Reshaping an antibody against ribonuclease P protein component 1

Our target was ribonuclease P protein component 1, a subunit of the enzyme that trims the 5′ ends of precursor tRNAs. The site was a face of strands and neighbouring loops, rich in charged side chains, and the binder was an antibody Fv.

Target sequence: MITPQNILRHELTGLDVRVEQAQNQYLNGISGLVVRETRHMVFVKTGTGVKKVAKKGVIFRFTLPSGKRVDVTGAVLDMAPEKRINMRIKR

Starting heavy and light chains: VH: QVQLVQSGAELKKPGSSVKVSCKASGYDFLGHSMNWVKQAPGQGLEWIGRIYVLVGFTHYNQDFKDKATLTVDKSTNTAYMELSSLRSEDTAVYYCARRESSELDDWGQGTLVTVSS VL: DIQMTQSPSTLSASVGDRVTITCKASENIKNYLSWYQQKPGKAPKLLIYGASNLQTGVPSRFSGSGSGTDFTLTISSLQPDDFATYYCGQSYSRRYTFGQGTKVEVK

Co-folded model of the target and the binder:
Amino acid sequence: MITPQNILRHELTGLDVRVEQAQNQYLNGISGLVVRETRHMVFVKTGTGVKKVAKKGVIFRFTLPSGKRVDVTGAVLDMAPEKRINMRIKR
Amino acid sequence: QVQLVQSGAELKKPGSSVKVSCKASGYDFLGHSMNWVKQAPGQGLEWIGRIYVLVGFTHYNQDFKDKATLTVDKSTNTAYMELSSLRSEDTAVYYCARRESSELDDWGQGTLVTVSS
Amino acid sequence: DIQMTQSPSTLSASVGDRVTITCKASENIKNYLSWYQQKPGKAPKLLIYGASNLQTGVPSRFSGSGSGTDFTLTISSLQPDDFATYYCGQSYSRRYTFGQGTKVEVK
């Protein structure tokens, strides 16, 4: 199960997310469901459509299935999802 | 194990400034934000702002944006809050608090700043 | 700017009493509501997050309920250690705001 401690090694599709803070202030407050993730982007389904959000320059707030909420610095997510998920398996 | 140890009490004159420190240990300082909260004597809690340590992003309560400046020293795991142009209404206990996954999970012991003529 | 209003401001109670404190938000904050306990000269301590989730190490006599705008903290059987001031706080907006506090004191 996804936890605050393992979120960096977990796929993000299906999580509830909110842009908590962004250098590009146009992005602040974008919230919804993560429907796709690429190397540099998170795609968020909002009430008005799908928004493409760059990982760099953004603090994301994810809501986990447990109800816990985790702030994640987008820069640490800025890599291919399959690479990120595998990099911290054993340390 | 999480510990937030703040600098000691300060007695200041109006118009001066003060820099309060909050040294963190027992967790990944870079991976978290640090929040600051004011409690005036006999009053409730008022959130001042937060800093996201890794990237240095800040967000301030608009009532404090011209009063408080938040910084970090990553090499010493220390967060700082500087209060400028001190006035008597700035007399308060100031707390640092980290947010983990719940809310403000861990708090420093508080720093009393007294501003008197 | 979401305002949080607690009631009562002061509550006199005896050991063993059921204590109920309410917190009302000026707008819908879903379940982004936390409860904190503070004793004189000490920092606040997180009790409840997400309106109803008990923080690790908090006694089970504490419980939280509510969603939207109306929230309740309940202490099922008050203990001597529970005389303190309690604050609700919201994190729905990017600016945290707190209720004005409820002092629970010895009757």
């Amino acid at each position: 199960m996804i936890t605050p401690q393992n979120i960096l090694r977990h796929e993000l599709t299906g999580l509830d997310v909110r842009v908590e803070q962004a250098q590009n202030q146009y992005l602040n407050g974008i919230s919804g469901l993560v429907v796709r993730e690429t190397r540099h982007m998170v795609f968020v389904k909002t009430g008005t459509g799908v928004k493409k959000v760059a990982k760099k320059g953004v603090i994301f707030r994810f809501t986990l299935p447990s109800g816990k909420r985790v702030d994640v610095t987008g820069a640490v997510l800025d890599m291919a999802p399959e690479k990120r998920i595998n990099m911290r398996i054993k340390r | 194990q999480v510990q937030l140890v703040q600098s000691g009490a300060e007695l200041k004159k109006p118009g001066s400034s003060v820099k309060v420190s909050c040294k963190a240990s027992g967790y990944d300082f870079l991976g978290h934000s640090m929040n600051w909260v004011k409690q005036a004597p006999g009053q409730g809690l008022e959130w001042i702002g937060r800093i996201y340590v890794l990237v240095g992003f800040t967000h301030y309560n608009q009532d404090f944006k011209d009063k408080a400046t938040l910084t970090v020293d990553k090499s010493t795991n220390t967060a700082y809050m500087e209060l400028s142009s001190l006035r008597s209404e700035d007399t308060a206990v100031y707390y640092c608090a980290r947010r983990e996954s719940s809310e403000l999970d861990d708090w420093g012991q508080g720093t009393l700043v007294t501003v008197s003529s | 700017d979401i305002q949080m209003t607690q009631s009562p401001s002061t509550l006199s109670a005896s050991v063993g009493d059921r204590v109920t404190i309410t917190c009302k938000a000026s707008e819908n904050i879903k379940n982004y509501l936390s409860w904190y306990q503070q004793k004189p000269g000490k920092a606040p301590k997180l009790l409840i997050y997400g309106a109803s989730n008990l923080q690790t190490g908090v006694p089970s006599r504490f419980s939280g309920s509510g969603s939207g705008t109306d929230f309740t903290l309940t202490i099922s059987s008050l203990q001597p250690d529970d005389f303190a001031t309690y604050y609700c706080g919201q994190s729905y907006s990017r600016r945290y705001t707190f209720g004005q506090g409820t002092k629970v004191e010895v009757k």

Every structure and outcome here was predicted by computer, not measured in a lab. Numbering runs sequentially along each chain. Binder residues are marked heavy or light, and all others are the target's. A script chose the swaps, and each variant was compared with its parent, the best design up to then.

Variant 1. With heavy tyrosine 52 to tryptophan and light tyrosine 32 to glutamine in place, the target was predicted to be engaged far worse than by the parent. Heavy Tyr52 had rested against Ile59 and Asp71, hydrogen-bonding to the latter, while light Tyr32 lay against Arg61 and Arg69. No reliable pose emerged, but tryptophan lacks the hydroxyl, and glutamine offers arginines no aromatic face.

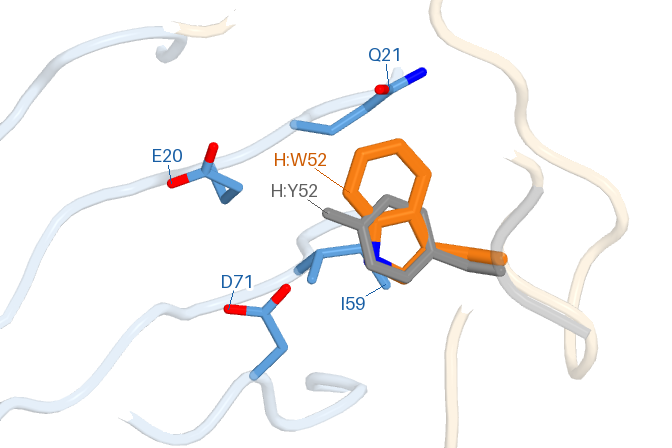
Heavy tyrosine 52 to tryptophan, laid onto the parent's pose near Ile59 and Asp71, with the old side chain gray, the new one orange and target residues blue. These views use one predicted model apiece and draw its polar contacts as dashes; the text follows the consensus of the predictions, so the two can differ.

Variant 2. Introduced together, heavy leucine 54 to phenylalanine and heavy glutamate 100 to aspartate compromised the predicted affinity. The leucine had touched Thr73, and the glutamate had hydrogen-bonded to Gln5. The new pose was uncertain, so a bulky ring and a shortened reach both remained possible causes.

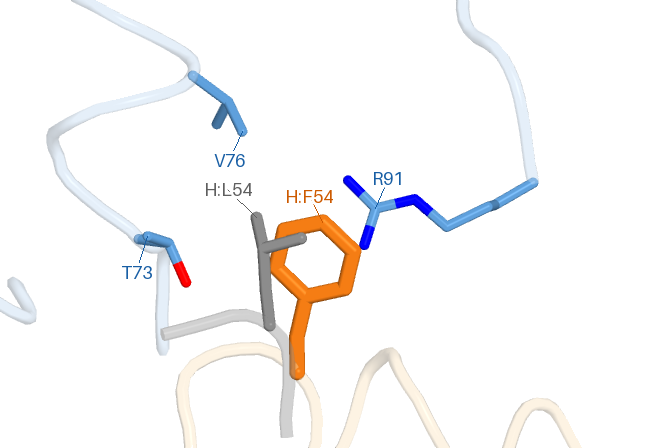
Heavy leucine 54 to phenylalanine, with Thr73, Val76 and Arg91.

Variant 3. The model said that heavy tyrosine 52 to glycine with light tyrosine 92 to tryptophan greatly weakened the interface. It found no dependable pose. Light Tyr92 had bonded to Arg18 through its backbone, which tryptophan could also offer, so suspicion fell more on stripping away the ring that covered Ile59 and Asp71.

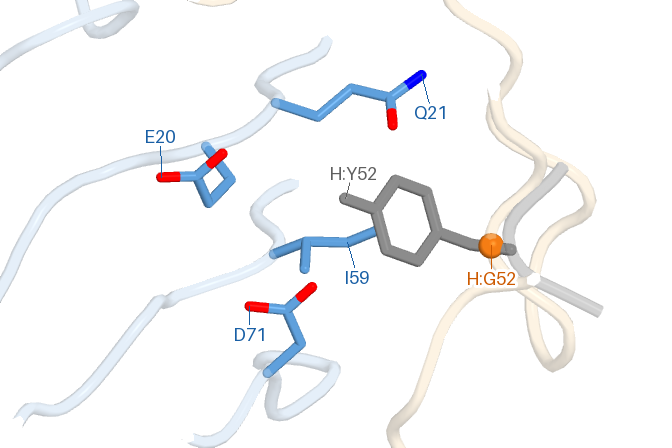
Heavy tyrosine 52 to glycine, with Ile59 and Asp71.

Variant 4. Edited by heavy phenylalanine 57 to asparagine and light serine 93 to glutamate, the antibody was expected to bind much less strongly. The phenylalanine had spread across Gln21, Gln23, Gly57 and Ile59, whereas the serine only grazed Arg18. The pose was unresolved, but a small polar side chain probably covered that patch poorly.

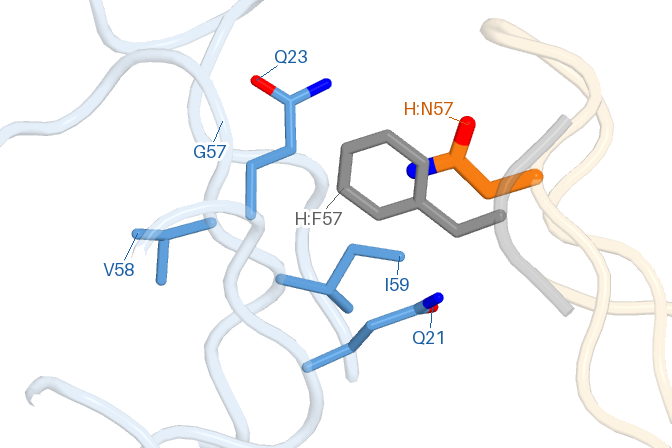
Heavy phenylalanine 57 to asparagine, with Gln21, Gln23, Gly57 and Ile59.

Variant 5. Taken together, heavy phenylalanine 57 to threonine and heavy arginine 99 to tyrosine appeared to disfavor predicted binding. The variant could not be placed with confidence. Threonine again shrank the cover over the Gln21 patch, and tyrosine could not replace the arginine's salt bridge to Asp71, although it removed a positive charge from beside Arg61.

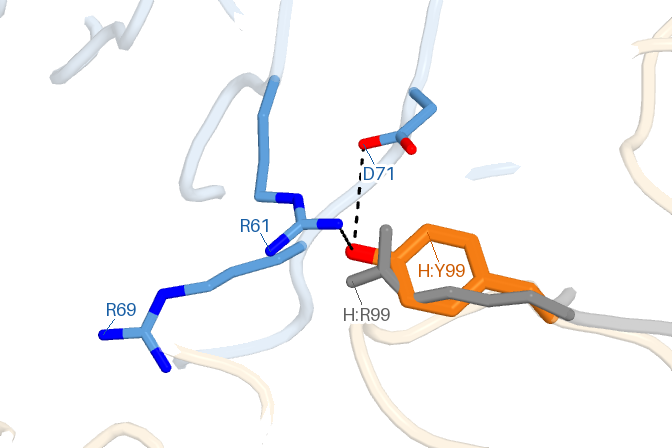
Heavy arginine 99 to tyrosine, with Arg61, Arg69 and Asp71.

Variant 6. With light serine 91 to asparagine and light arginine 94 to serine installed, the model gave an inferior binder. The original serine had hydrogen-bonded to Arg61 through both backbone and side chain, and the arginine had leaned on Glu20. Without a trustworthy pose, the two effects could not be separated.

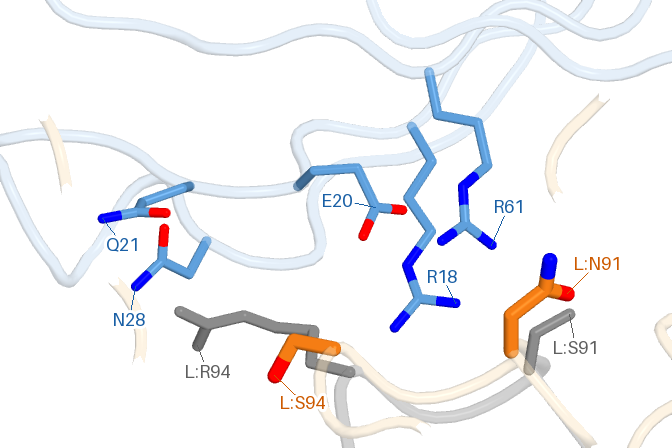
Light serine 91 to asparagine and light arginine 94 to serine, with Arg18, Glu20 and Arg61.

Variant 7. With heavy tyrosine 52 to valine and light tyrosine 49 to glutamine in place, predicted engagement fell far below the parent's. No firm pose was found. Light Tyr49, a framework residue, had lain against Lys68, so that loss may have mattered. Still, larger, smaller and absent side chains at heavy 52 had now all accompanied steep declines, suggesting that tyrosine fitted particularly well.

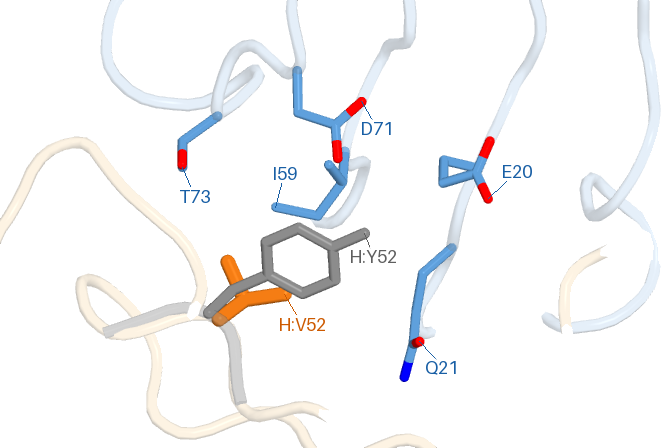
Heavy tyrosine 52 to valine, laid onto the parent's pose near Ile59, Asp71 and Thr73.

Variant 8. Introduced together, light tyrosine 92 to phenylalanine and light tyrosine 96 to leucine improved the predicted affinity. Light Phe92 kept the backbone hydrogen bond to Arg18, light 96 made no lasting target contact before or after, and light Tyr32 lost its packing on Arg61. The contacts did not explain the gain. Both swaps were carried forward.

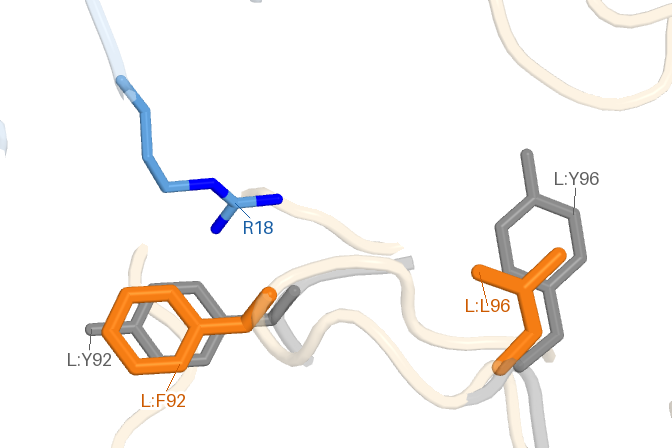
Light tyrosine 92 to phenylalanine and light tyrosine 96 to leucine, with Arg18.

Variant 9. The model said that heavy phenylalanine 57 to methionine with light tyrosine 32 to tryptophan strengthened the interface. Methionine kept Gln21, Gln23 and Gly57 covered and traded Ile59 for Ala22. Tryptophan reached Arg18 and Arg61 as well as Arg69, plausibly because a broad, electron-rich ring suits arginine's flat, charged end. Heavy His59 settled against Gln21, while hydrogen bonds from heavy Tyr52 to Asp71 and heavy Thr58 to Gln21 disappeared. Neither swap could take sole credit, and both entered the parent.

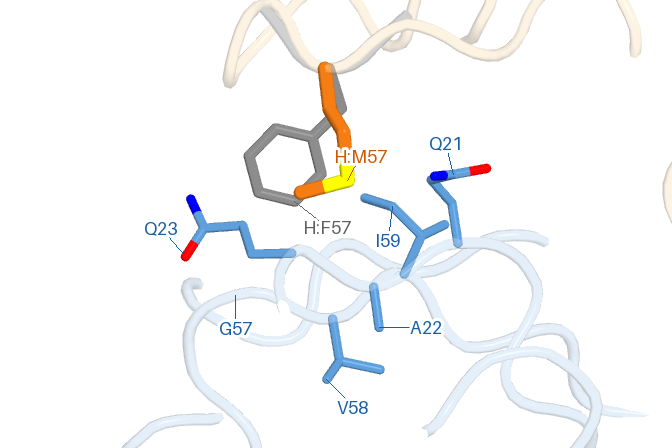
Heavy phenylalanine 57 to methionine, with Gln21, Ala22, Gln23, Gly57 and Ile59.

Variant 10. Edited by heavy glutamate 103 to arginine and light serine 91 to glutamine, the antibody was expected to bind far less strongly. The glutamate's salt bridge to Arg61 vanished, and the new arginine found no stable partner. Light 91, whose backbone had bonded to Arg18 in this parent, now merely brushed Gln21. The whole pose shifted, perhaps because the reversed charge repelled Arg61.

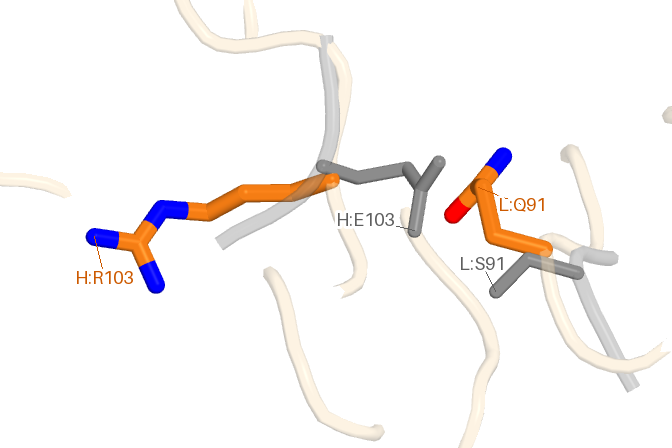
Light serine 91 to glutamine and heavy glutamate 103 to arginine, with the parent laid onto the new pose and no target residue near enough to draw.

Variant 11. Taken together, heavy arginine 99 to glutamate and light tryptophan 32 to glutamate appeared strongly to disfavor predicted binding. Heavy Arg99 had bridged Glu20 and Asp71; its replacement paired with Arg61 but sat near the like-charged Asp71. Light Glu32 formed a salt bridge with Arg69 but gave up the packing on Arg18 and Arg61. Heavy Arg50 also ended up near Arg61. The new ion pairs apparently could not repay these costs.

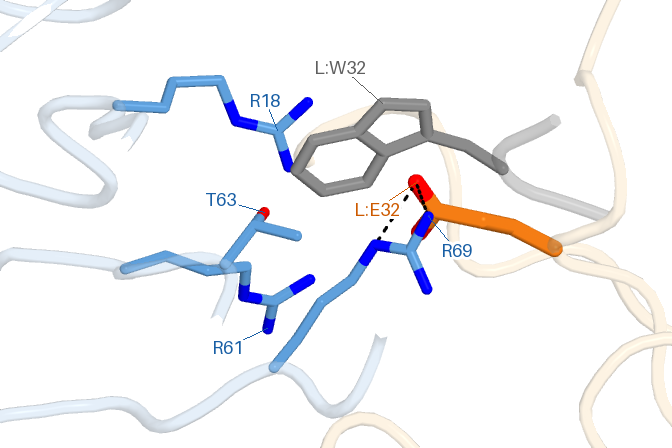
Light tryptophan 32 to glutamate, with Arg18, Arg61 and Arg69.

Variant 12. With heavy arginine 99 to glycine and light tryptophan 32 to glutamate installed, the model gave a greatly inferior binder. Light Glu32 now bridged both Arg18 and Arg69, but heavy Gly99 held nothing, and heavy Ser101 lost its backbone bond with Arg69. So repulsion from Asp71 was not needed for a steep decline; losing the arginine, the tryptophan or both seemed the likelier cause.

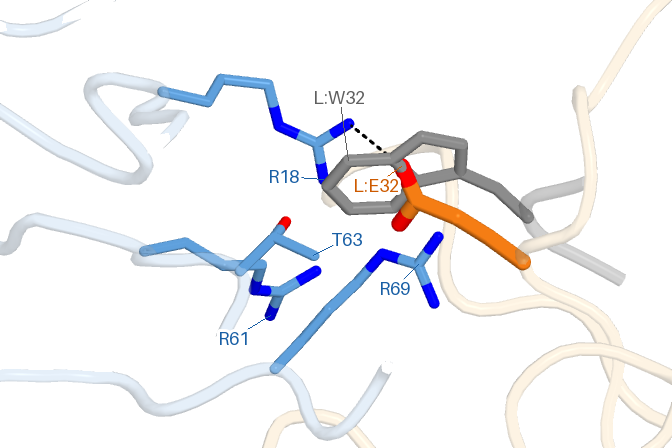
Light tryptophan 32 to glutamate, shown with Arg18, Arg61, Thr63 and Arg69.

Variant 13. With light tyrosine 49 to aspartate and light serine 91 to tyrosine in place, the target was predicted to be engaged worse than by the parent. The aspartate lost the old ring's packing and hydrogen bond to Lys68, despite its complementary charge. Light Tyr91 kept the Arg18 bond and added one to Arg69, but heavy Arg99 lost Glu20 and heavy Ser102 lost Arg61. The larger side chain may have disturbed the neighbouring heavy loop.

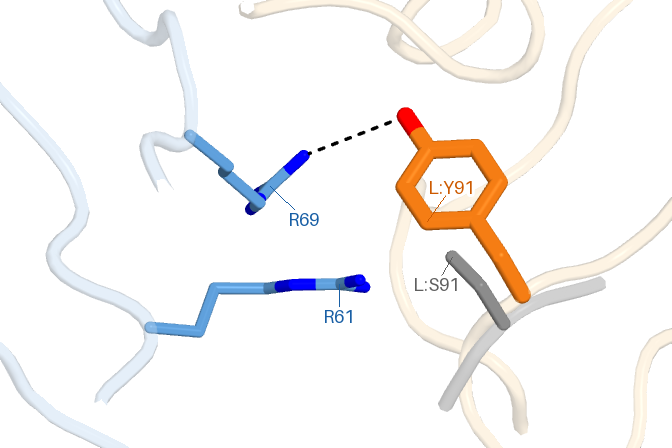
Light serine 91 to tyrosine, with Arg61 and Arg69.

Variant 14. Introduced together, heavy serine 102 to glycine and light arginine 94 to isoleucine severely compromised the predicted affinity. The serine's backbone had bonded to Arg61, and the arginine had bonded to Glu20 and Gln21 while touching Asn28. No credible pose remained. Glycine may have loosened the loop, or isoleucine may have suited those polar neighbours poorly.

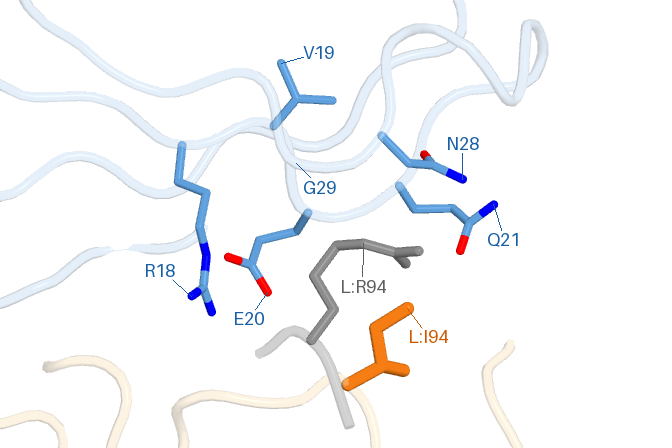
Light arginine 94 to isoleucine, with Glu20, Gln21 and Asn28.

Variant 15. The model said that light tyrosine 49 to arginine with light serine 93 to aspartate greatly weakened the interface. The pose was again uncertain. Arginine would put a positive charge where the ring had held Lys68. The serine had scarcely met Arg18, though both acids tried in its place had now accompanied large declines.

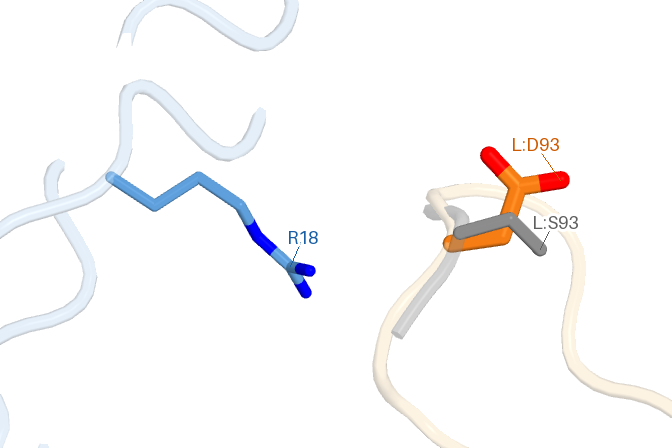
Light serine 93 to aspartate, laid onto the parent's pose beside Arg18.

Variant 16. Edited by heavy valine 55 to isoleucine and heavy arginine 99 to alanine, the antibody was expected to bind much less strongly. Isoleucine preserved the contact with Thr73, whereas alanine abandoned Glu20, Asp71 and Arg61. Heavy Tyr52 and heavy Thr58 regained their hydrogen bonds, evidently without compensating. With light Trp32 intact, this was the clearest hint that heavy Arg99 mattered.

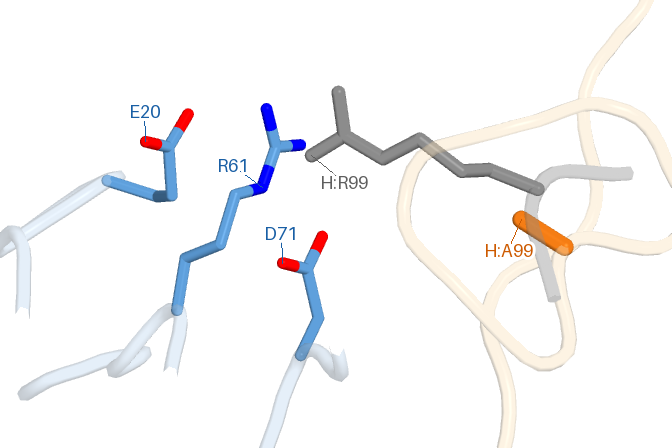
Heavy arginine 99 to alanine, with Glu20, Arg61 and Asp71.

Variant 17. Taken together, heavy aspartate 28 to asparagine and light arginine 94 to serine appeared to favor predicted binding. The aspartate had made no persistent contact, but asparagine lay against Arg91, which also gained a hydrogen bond from heavy His32 and a salt bridge from heavy Glu100. Heavy Thr58 recovered its bond to Gln21, while light Ser94 only skimmed Glu20. The same serine swap had accompanied a decline in variant 6, with another partner and parent, so the gain may have come from engaging Arg91. Both swaps were kept.

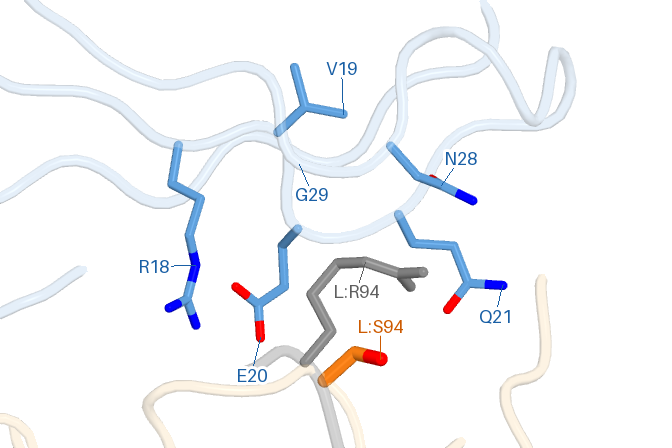
Light arginine 94 to serine, with Glu20, Gln21 and Asn28.

Variant 17 was the best design overall, predicted to bind far better than the start, with a confidently modelled interface. It carried heavy Asn28 and Met57, and light Trp32, Phe92, Ser94 and Leu96.

Final heavy and light chains: VH: QVQLVQSGAELKKPGSSVKVSCKASGYNFLGHSMNWVKQAPGQGLEWIGRIYVLVGMTHYNQDFKDKATLTVDKSTNTAYMELSSLRSEDTAVYYCARRESSELDDWGQGTLVTVSS VL: DIQMTQSPSTLSASVGDRVTITCKASENIKNWLSWYQQKPGKAPKLLIYGASNLQTGVPSRFSGSGSGTDFTLTISSLQPDDFATYYCGQSFSSRLTFGQGTKVEVK

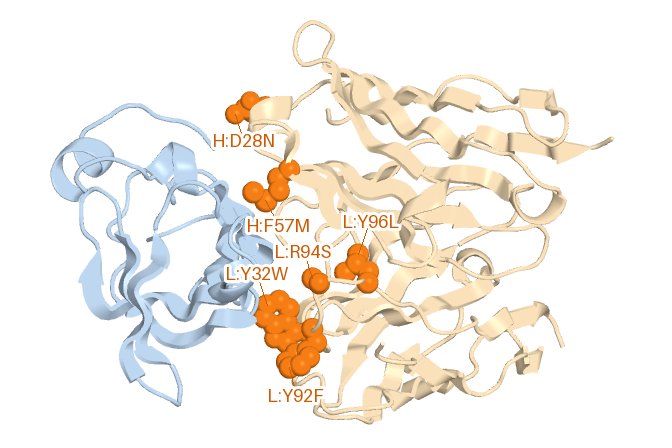
The final complex, with the target pale blue, the binder pale orange and the side chains changed from the start as orange spheres.

So what did this target want? Because swaps came in pairs, each preference is an inference. At the charged centre, the predictions favored arginine at heavy 99 to bridge Glu20 and Asp71, with glutamate at heavy 103 to meet Arg61. Around it they favored broad packing surfaces: tryptophan at light 32 against Arg18, Arg61 and Arg69, tyrosine at light 49 against Lys68, tyrosine at heavy 52 over Ile59 and Asp71, and methionine at heavy 57 across the Gln21 patch. Small serines suited light 91 and heavy 102, whose backbones made the bonds, and polar heavy Asn28, His32 and Glu100 gathered around Arg91.

The predictions disfavored removing the central salt bridges, shrinking heavy 57 to a small polar residue, and enlarging light 91. They also warned against trading aromatic rings for acids, even beside the target's arginines and lysine.